The target was the sensory transduction regulator from Streptococcus: MDQINEKFQQFLSGKNFVLKKQGTDHSWIYQGKLQITEFHMVDFAIQLDKEDKEAIYQIVFTNIAYCRNLKEYSEWVTLINELNVEQAGSYYFCIDNDGKVFLRHIGIVKDDLEQLFRILTSAGEVIRQASQKIEHQFGVTVIL

The starting antibody Fv, with heavy and light chains each numbered sequentially, was: VH: QVQLQESGPGLVKPSETLSLTCTVSGFSIDDELWHWVRQAPGKGLEWLGVIFFGGKARYNTPFTSRLTISVDTSKNQFSLKLSSVTAADTAVYYCARLPIRKDDHWGQGTLVTVSS VL: EIVLTQSPDFQSVTPKEKVTITCRASQSVRKNLHWYQQKPDQSPKLLIKHADELASGIPSRFSGSGSGTDFTLTINSLEAEDAATYYCQQIYSYPFTFGQGTKLEIK

Computed backbone of the complex, before any changes:
């Protein structure tokens, strides 16, 4: 019925990698935290569609940065675009209307759960480098 | 409504450790950064430090060797310990949410006197 | 560490006059500077955020300006209740420092 998620849950258990999980009508959502630096922890969520053979998934990382002064929003959009061109790899940075920066990846998984896990864990360096550039330009932007 | 309340001894002997607790109500402590600020009598405001949810703190430079800020998420509290106090540490101590994203909230302040 | 220097340290002012207080940062803080008012025996209260944005519930006689290193707090028509000490604070980088304060008194 939902072999991809069953295999993923077994995979995570085998790694001793505990995530909060919640089923929906069409997917499972797995939630956790990723330590970027001593003073910066991001939240992530993996949404993995319920399928037997191959599934669409997405990973969203939040608490990356925050545009505190919305009068600077256009400068933030310019920097986000530069980050996406040069440093985001297979992910893309977004900024919402409230000034919150997040990182997103969308993919398809069949049986290579190690690749999915590697995409999750490799995001840390992408976020760390982006955060350095953001802080260099705008000062302290991480709120929580 | 977010409210902050400082608590702890009002009198501390020299060379001992000053210990204060801030109780946060109306808001989860893990949703913001929480600060300690002090003010010696007749003097200006002095930022002491901040605590992140993960239990890491940043301190103002003069206090890095003596100051510890910690959080207890189960009690919705964060705390300050200042070791090896002298009369120069006599001050009103405030806990606060500083206006980074939202407007500020301050405790009412508590006077701590360092005296024999 | 970013040092904030306010001027003047003290000012005695006649009601209804315009008052100007300055804050200078040792390096650019962009617009990441706040102004607080503190009356005797009270906690500080936010007046101006992000250099020029009036905080909620603050009278329109208060205003702020500046960017980078030079900032100004203005009270356009001083009232008796404005007798207080005023502080600037930068929130651009840790440690988040305060200026030394400016005390206003009414003549």
């Amino acid at each position: 019925m939902d072999q991809i998620n069953e295999k993923f849950q077994q995979f995570l258990s085998g790694k001793n990698f505990v995530l909060k999980k919640q089923g929906t009508d069409h997917s499972w959502i797995y939630q956790g935290k990723l330590q970027i630096t001593e003073f910066h922890m991001v939240d992530f969520a993996i949404q993995l569609d319920k399928e037997d053979k191959e599934a669409i998934y997405q990973i969203v990382f939040t608490n990356i940065a925050y545009c505190r002064n919305l009068k600077e929003y256009s400068e933030w959009v310019t920097l986000i675009n530069e980050l996406n061109v040069e440093q985001a790899g297979s992910y893309y940075f977004c900024i919402d209307n409230d000034g919150k920066v997040f990182l997103r990846h969308i993919g398809i998984v069949k049986d290579d759960l190690e690749q999915l896990f590697r995409i999750l864990t490799s995001a840390g360096e992408v976020i760390r480098q982006a955060s350095q550039k953001i802080e260099h330009q705008f000062g302290v932007t991480v709120i929580l | 409504q977010v409210q902050l309340q400082e608590s702890g001894p009002g009198l501390v002997k020299p060379s001992e450790t000053l210990s204060l607790t801030c109780t946060v109500s109306g808001f989860s402590i893990d949703d913001e950064l929480w600060h300690w600020v002090r003010q010696a009598p007749g003097k200006g405001l002095e930022w002491l430090g901040v605590i992140f949810f993960g239990g890491k703190a940043r301190y103002n430079t003069p206090f890095t060797s003596r100051l510890t800020i910690s959080v207890d998420t189960s009690k919705n509290q964060f705390s300050l310990k200042l070791s090896s106090v002298t009369a120069a540490d006599t001050a009103v101590y405030y806990c606060a949410r500083l206006p980074i994203r939202k407007d500020d909230h301050w405790g009412q302040g508590t006077l701590v006197t360092v005296s024999s | 560490e970013i040092v904030l220097t306010q001027s003047p340290d003290f000012q005695s002012v006649t009601p209804k006059e315009k008052v100007t207080i300055t804050c200078r940062a040792s390096q650019s803080v962009r617009k990441n500077l706040h102004w607080y008012q503190q009356k005797p025996d009270q906690s500080p209260k936010l007046l101006i955020k992000h250099a020029d944005e009036l905080a909620s519930g603050i009278p329109s006689r208060f205003s702020g300006s500046g960017s980078g290193t030079d900032f100004t707090l203005t009270i356009n028509s001083l009232e008796a209740e404005d007798a207080a000490t005023y502080y600037c604070q930068q929130i651009y980088s840790y440690p988040f420092t305060f200026g030394q304060g400016t005390k206003l008194e009414i003549k």

All structures and outcomes here came from computation, and none was measured in the lab.

With light p.Lys31Tyr and light p.Tyr92Phe, binding was predicted to be far better. Light Lys31 had only grazed target Asn69, whereas the tyrosine lay against target Asn69, Lys71 and Glu72. Light Phe92 kept the old tyrosine's packing against target Phe138 and Gly139 and its backbone hydrogen bond with Val140. Light Asn32 also gained a hydrogen bond to target Arg68. Trading a positive charge for a broad ring beside target Lys71 looked like the main benefit, though neither mutation was tested alone. This mutant became the incumbent.

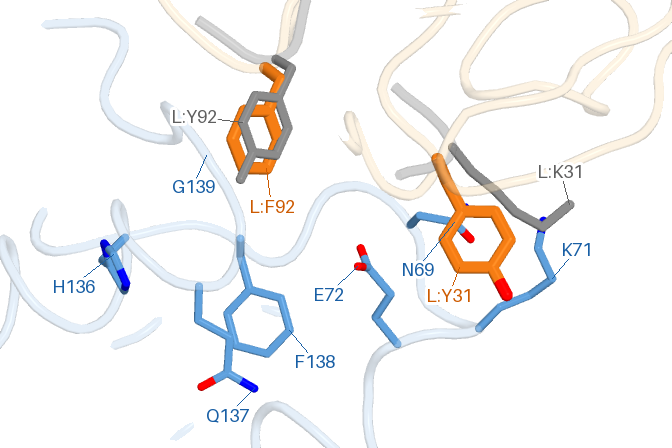
Light p.Lys31Tyr and p.Tyr92Phe, with old side chains in gray, new ones in orange, and target residues including Asn69, Lys71, Glu72 and Phe138 in blue. Each close-up shows one of several predicted models, with close polar atoms joined by dashes; the text follows the consensus of the predictions, so the two can differ.

The mutant carrying light p.Tyr31Gly and light p.Ile91Asn was classed as neutral for predicted affinity. Glycine left only faint contact with target Asn69 and Glu72. Light Asn91 kept the backbone hydrogen bond to target Arg68 and replaced isoleucine's packing there with further hydrogen bonding, while light His50 gained contact with target Asn69. Either these gains offset the missing ring, or the ring mattered less than being rid of lysine. The incumbent stayed.

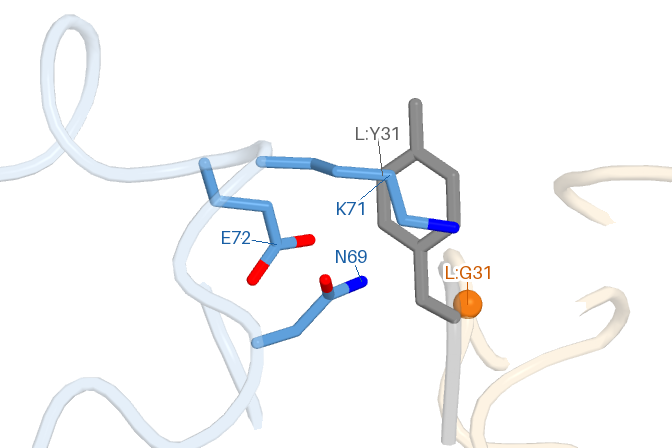
Light p.Tyr31Gly beside target Asn69, Lys71 and Glu72.

When it came to heavy p.Arg58Leu and light p.Tyr31Lys, modelled binding got worse. Heavy Leu58 rested on target Phe39, as the arginine had. Light Lys31, however, gave up the ring's contacts with target Lys71 and Glu72 and hardly reached Asn69. That made the lysine the likelier cause, and neither mutation was kept.

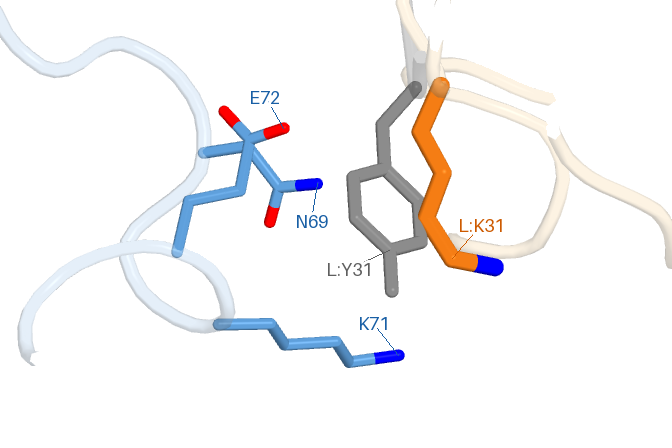
Light p.Tyr31Lys with target Asn69, Lys71 and Glu72.

The affinity of the heavy p.Ile29Val and heavy p.Phe53Pro mutant was estimated to be close to the incumbent's. Heavy position 29 had no lasting contact with either side chain. In CDR-H2, Phe53 had touched target Phe39, His40, Met41 and Leu144, and proline retained only Leu144. The contacts did not explain why losing so much packing cost so little. The incumbent was unchanged.

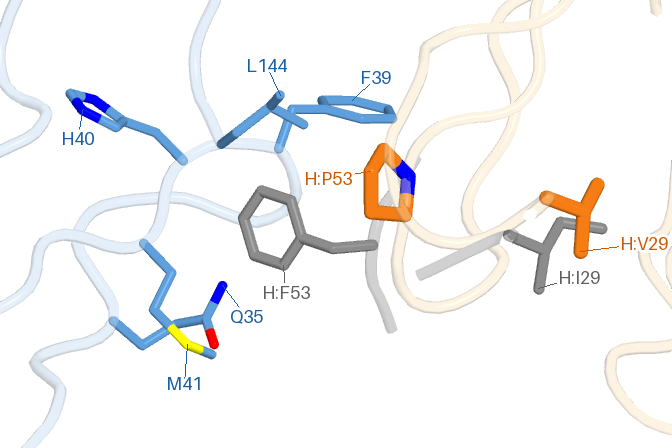
Heavy p.Phe53Pro and p.Ile29Val with target Phe39, His40, Met41 and Leu144.

With heavy p.Lys56Glu and light p.Tyr31Arg, binding was expected to be poorer. Heavy Glu56 still lay against target Glu38 and Phe39, but lysine's salt bridge to Glu38 was gone, leaving an acid next to an acid. Light Arg31 replaced the ring's packing with a positive charge near target Lys71. Either charge mismatch could have caused the decline, and both mutations were dropped.

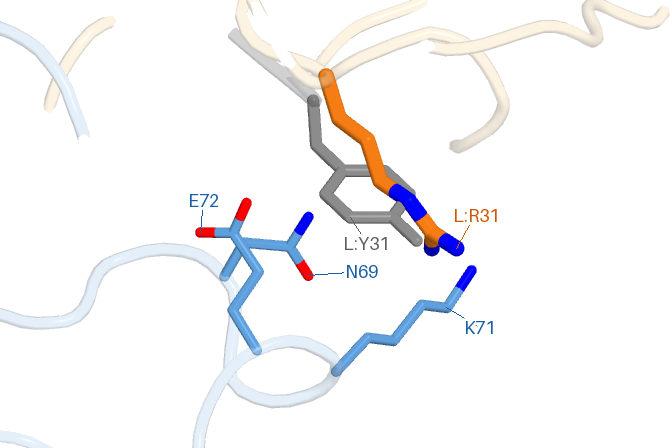
Light p.Tyr31Arg near target Asn69, Lys71 and Glu72.

The pairing of heavy p.Asp31Thr and heavy p.Leu33Met was computed to be affinity-neutral. In CDR-H1, Asp31 had brushed target Leu144, and heavy Leu33 had brushed target Val142 and Ile143. Neither replacement held a consistent contact, while heavy Ile100 traded target Ile143 for Thr141. These glancing touches on the target's tail probably contributed little. The incumbent remained.

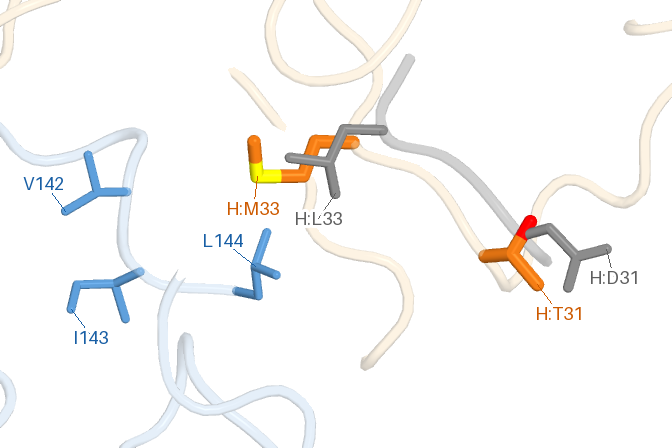
Heavy p.Leu33Met and p.Asp31Thr with target Val142, Ile143 and Leu144.

As for light p.Asn32Gly and light p.Tyr94Asn, predicted binding got far worse. Light Asn32 had hydrogen-bonded to target Arg68 and the backbone of Phe138, and glycine had no side chain to do either job. Light Asn94 lost the tyrosine's packing against target Val140. Light Ile91 also lost its backbone bond to target Arg68, and heavy Arg101 sat near that like charge. Both lost hydrogen bonding and lost hydrophobic cover plausibly hurt, in unknown shares. The mutant was discarded.

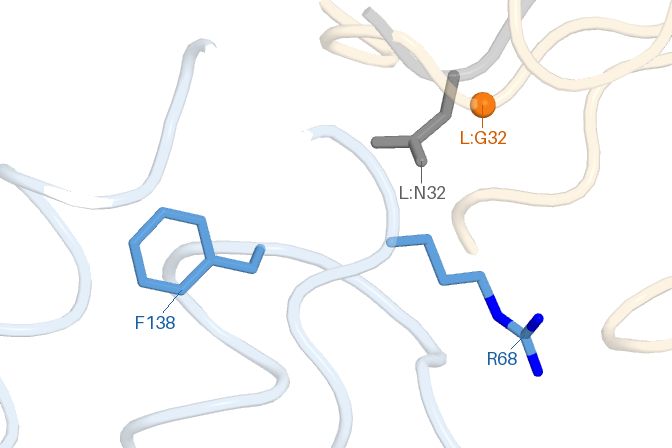
Light p.Asn32Gly with target Arg68 and Phe138.

For heavy p.Glu32Tyr with light p.Phe92Met, estimated affinity was about that of the incumbent. Heavy position 32 only skimmed target Leu144, before and after. Light Met92 preserved the packing against target Phe138 and Gly139 and the backbone bond with Val140, suggesting that a long, flexible nonpolar side chain could stand in for a ring here. Neither mutation was carried forward.

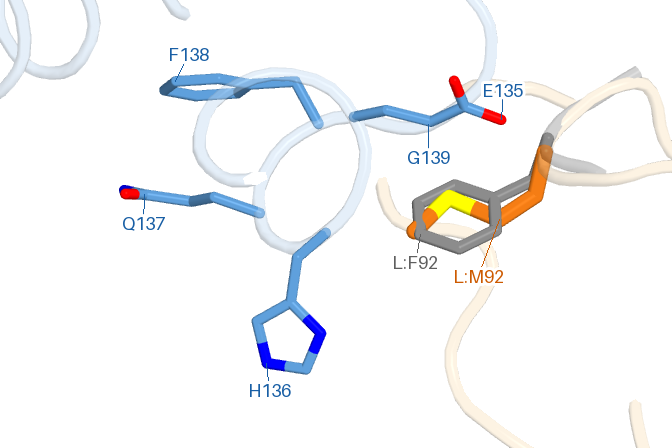
Light p.Phe92Met beside the target stretch from Glu135 to Gly139.

With heavy p.Arg58Leu and heavy p.Arg101Gly, binding was predicted to be comparable. Leucine again maintained contact with target Phe39. In CDR-H3, glycine gave up arginine's packing against target Ile143 and only just reached target Arg68. The incumbent stayed, but seeing heavy Leu58 tolerated here strengthened the inference that light Lys31 had been the problem in their earlier pairing.

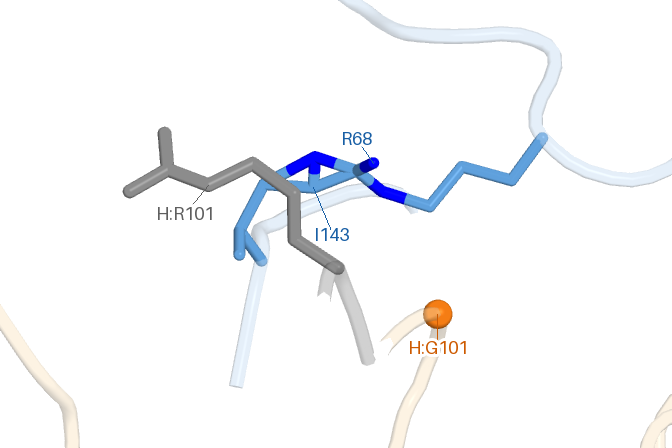
Heavy p.Arg101Gly with target Arg68 and Ile143.

The mutant with heavy p.Phe52Tyr and heavy p.Ala57Gly was classed as neutral in modelled affinity. Heavy Phe52 had leaned on target Phe39, whereas the tyrosine leaned on target Leu144. Heavy position 57 stayed at the fringe of target Phe39. One hydrophobic contact seemed to have been exchanged for another of similar worth, and the incumbent held.

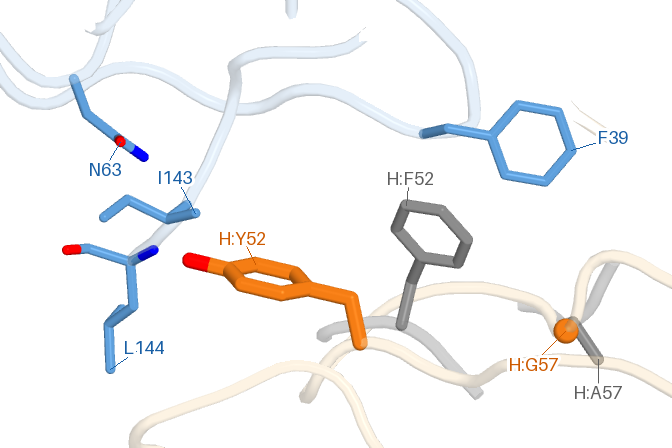
Heavy p.Phe52Tyr and p.Ala57Gly with target Phe39, Asn63, Ile143 and Leu144.

When it came to light p.Tyr31Asn and light p.Phe92Ser, computed binding got worse. Light Asn31 kept only a slight touch on target Asn69. Light Ser92 retained the bond with target Val140, which needed only backbone atoms, but lost the packing against Phe138 and Gly139. Both small polar side chains probably covered too little surface, although their effects could not be separated. Neither was kept.

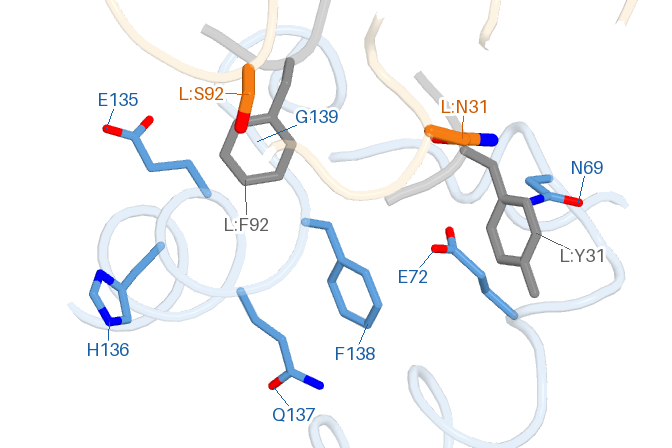
Light p.Phe92Ser and p.Tyr31Asn with target residues including Asn69, Glu72, Phe138 and Gly139.

The affinity of the heavy p.Gly54Ile and light p.Phe92Tyr mutant was estimated to be higher than the incumbent's. Heavy Gly54 had made no stable contact, while isoleucine reached target Met41, a natural partner for a greasy side chain. Light Tyr92 kept phenylalanine's contacts and, with its hydroxyl restored, hydrogen-bonded to the backbone of target His136 and Gln137. The pose also shifted: heavy Leu33 met target Leu144, heavy Ile100 moved to target Thr141, and light His50 gained a backbone hydrogen bond to target Asn69. Either mutation, or the resettling, could have supplied the gain. This mutant became the incumbent.

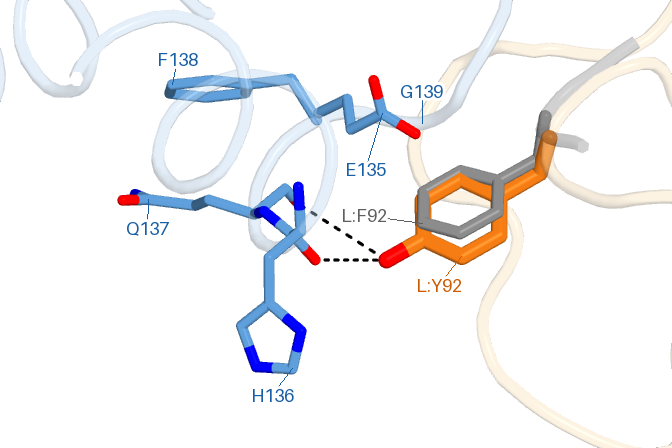
Light p.Phe92Tyr beside target His136, Gln137, Phe138 and Gly139.

With light p.Arg30Trp and light p.Tyr31Gln, binding was expected to be far poorer. Light Arg30 had formed salt bridges with target Glu72 and Glu75 and rested on Gln137 and Phe138, while light Tyr31 had covered target Asn69, Lys71 and Glu72. The mutant could not be placed reliably on the target, so its contacts were unknown. Tryptophan's lack of a charge to pair with those acids was one plausible cause, and the missing tyrosine ring another. The incumbent stayed.

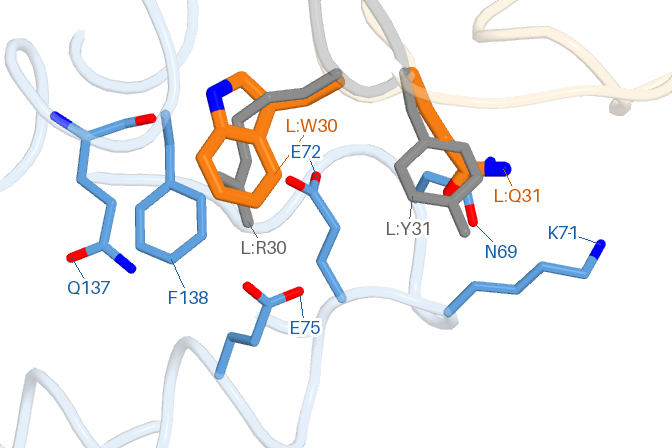
Light p.Arg30Trp and p.Tyr31Gln, overlaid on the earlier design's pose, with target residues including Lys71, Glu72, Glu75 and Phe138.

The combination of light p.Arg30Lys and light p.Asp52Ile was predicted to be affinity-reducing. Light Lys30 reproduced arginine's salt bridges and packing. In CDR-L2, Ile52 lost aspartate's hydrogen bond to target Asn69 and salt bridge with target Lys71. The bonds from light His50 to target Asn69 and from light Tyr92 to target Gln137 also disappeared. Putting a nonpolar residue on this polar patch seemed the likelier cause, and neither mutation was kept.

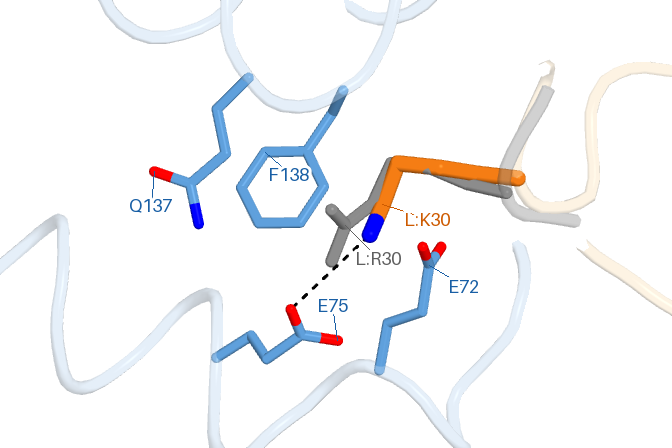
Light p.Arg30Lys with target Glu72, Glu75, Gln137 and Phe138.

The best design overall carried light p.Lys31Tyr and heavy p.Gly54Ile, with light position 92 back at its original tyrosine, and was predicted to bind far better than the start, with a confidently modelled interface: VH: QVQLQESGPGLVKPSETLSLTCTVSGFSIDDELWHWVRQAPGKGLEWLGVIFFIGKARYNTPFTSRLTISVDTSKNQFSLKLSSVTAADTAVYYCARLPIRKDDHWGQGTLVTVSS VL: EIVLTQSPDFQSVTPKEKVTITCRASQSVRYNLHWYQQKPDQSPKLLIKHADELASGIPSRFSGSGSGTDFTLTINSLEAEDAATYYCQQIYSYPFTFGQGTKLEIK

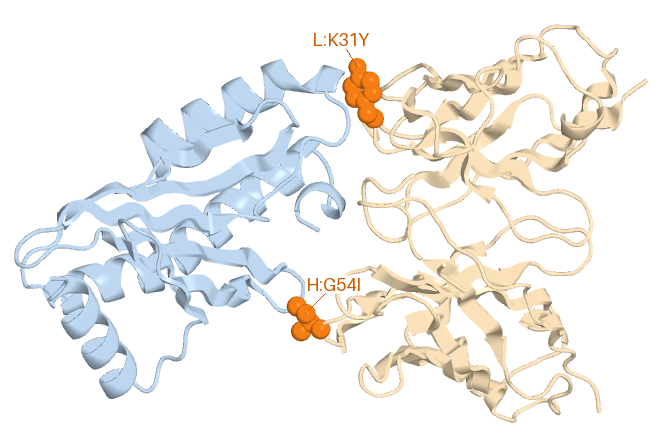
The whole final complex, with the target in pale blue, the binder in pale orange, and the side chains from light p.Lys31Tyr and heavy p.Gly54Ile as orange spheres.

The predictions favored a light chain that matched the target's charged helix: a positive residue at light 30 for target Glu72 and Glu75, aspartate at light 52 for target Asn69 and Lys71, and tyrosine at light 31. Mutants with lysine or arginine at light 31 fared worse, whereas glycine was tolerated alongside light Asn91. Along target His136 to Val140, the predictions favored asparagine at light 32 for hydrogen bonding, tyrosine at light 94 for packing, and a bulky residue at light 92, where tyrosine could add bonds to the target's backbone.

On the heavy chain, they favored hydrophobic contact with target Phe39 and Met41, including isoleucine at heavy 54, and lysine at heavy 56 beside target Glu38. The CDR-H1 positions tested were forgiving. Because mutations came in pairs, these preferences remained inferences, but the things to avoid were like charges beside target Lys71 or Glu38, uncharged replacements at light 30 or 52, and smaller side chains that left target Phe138 to Val140 uncovered.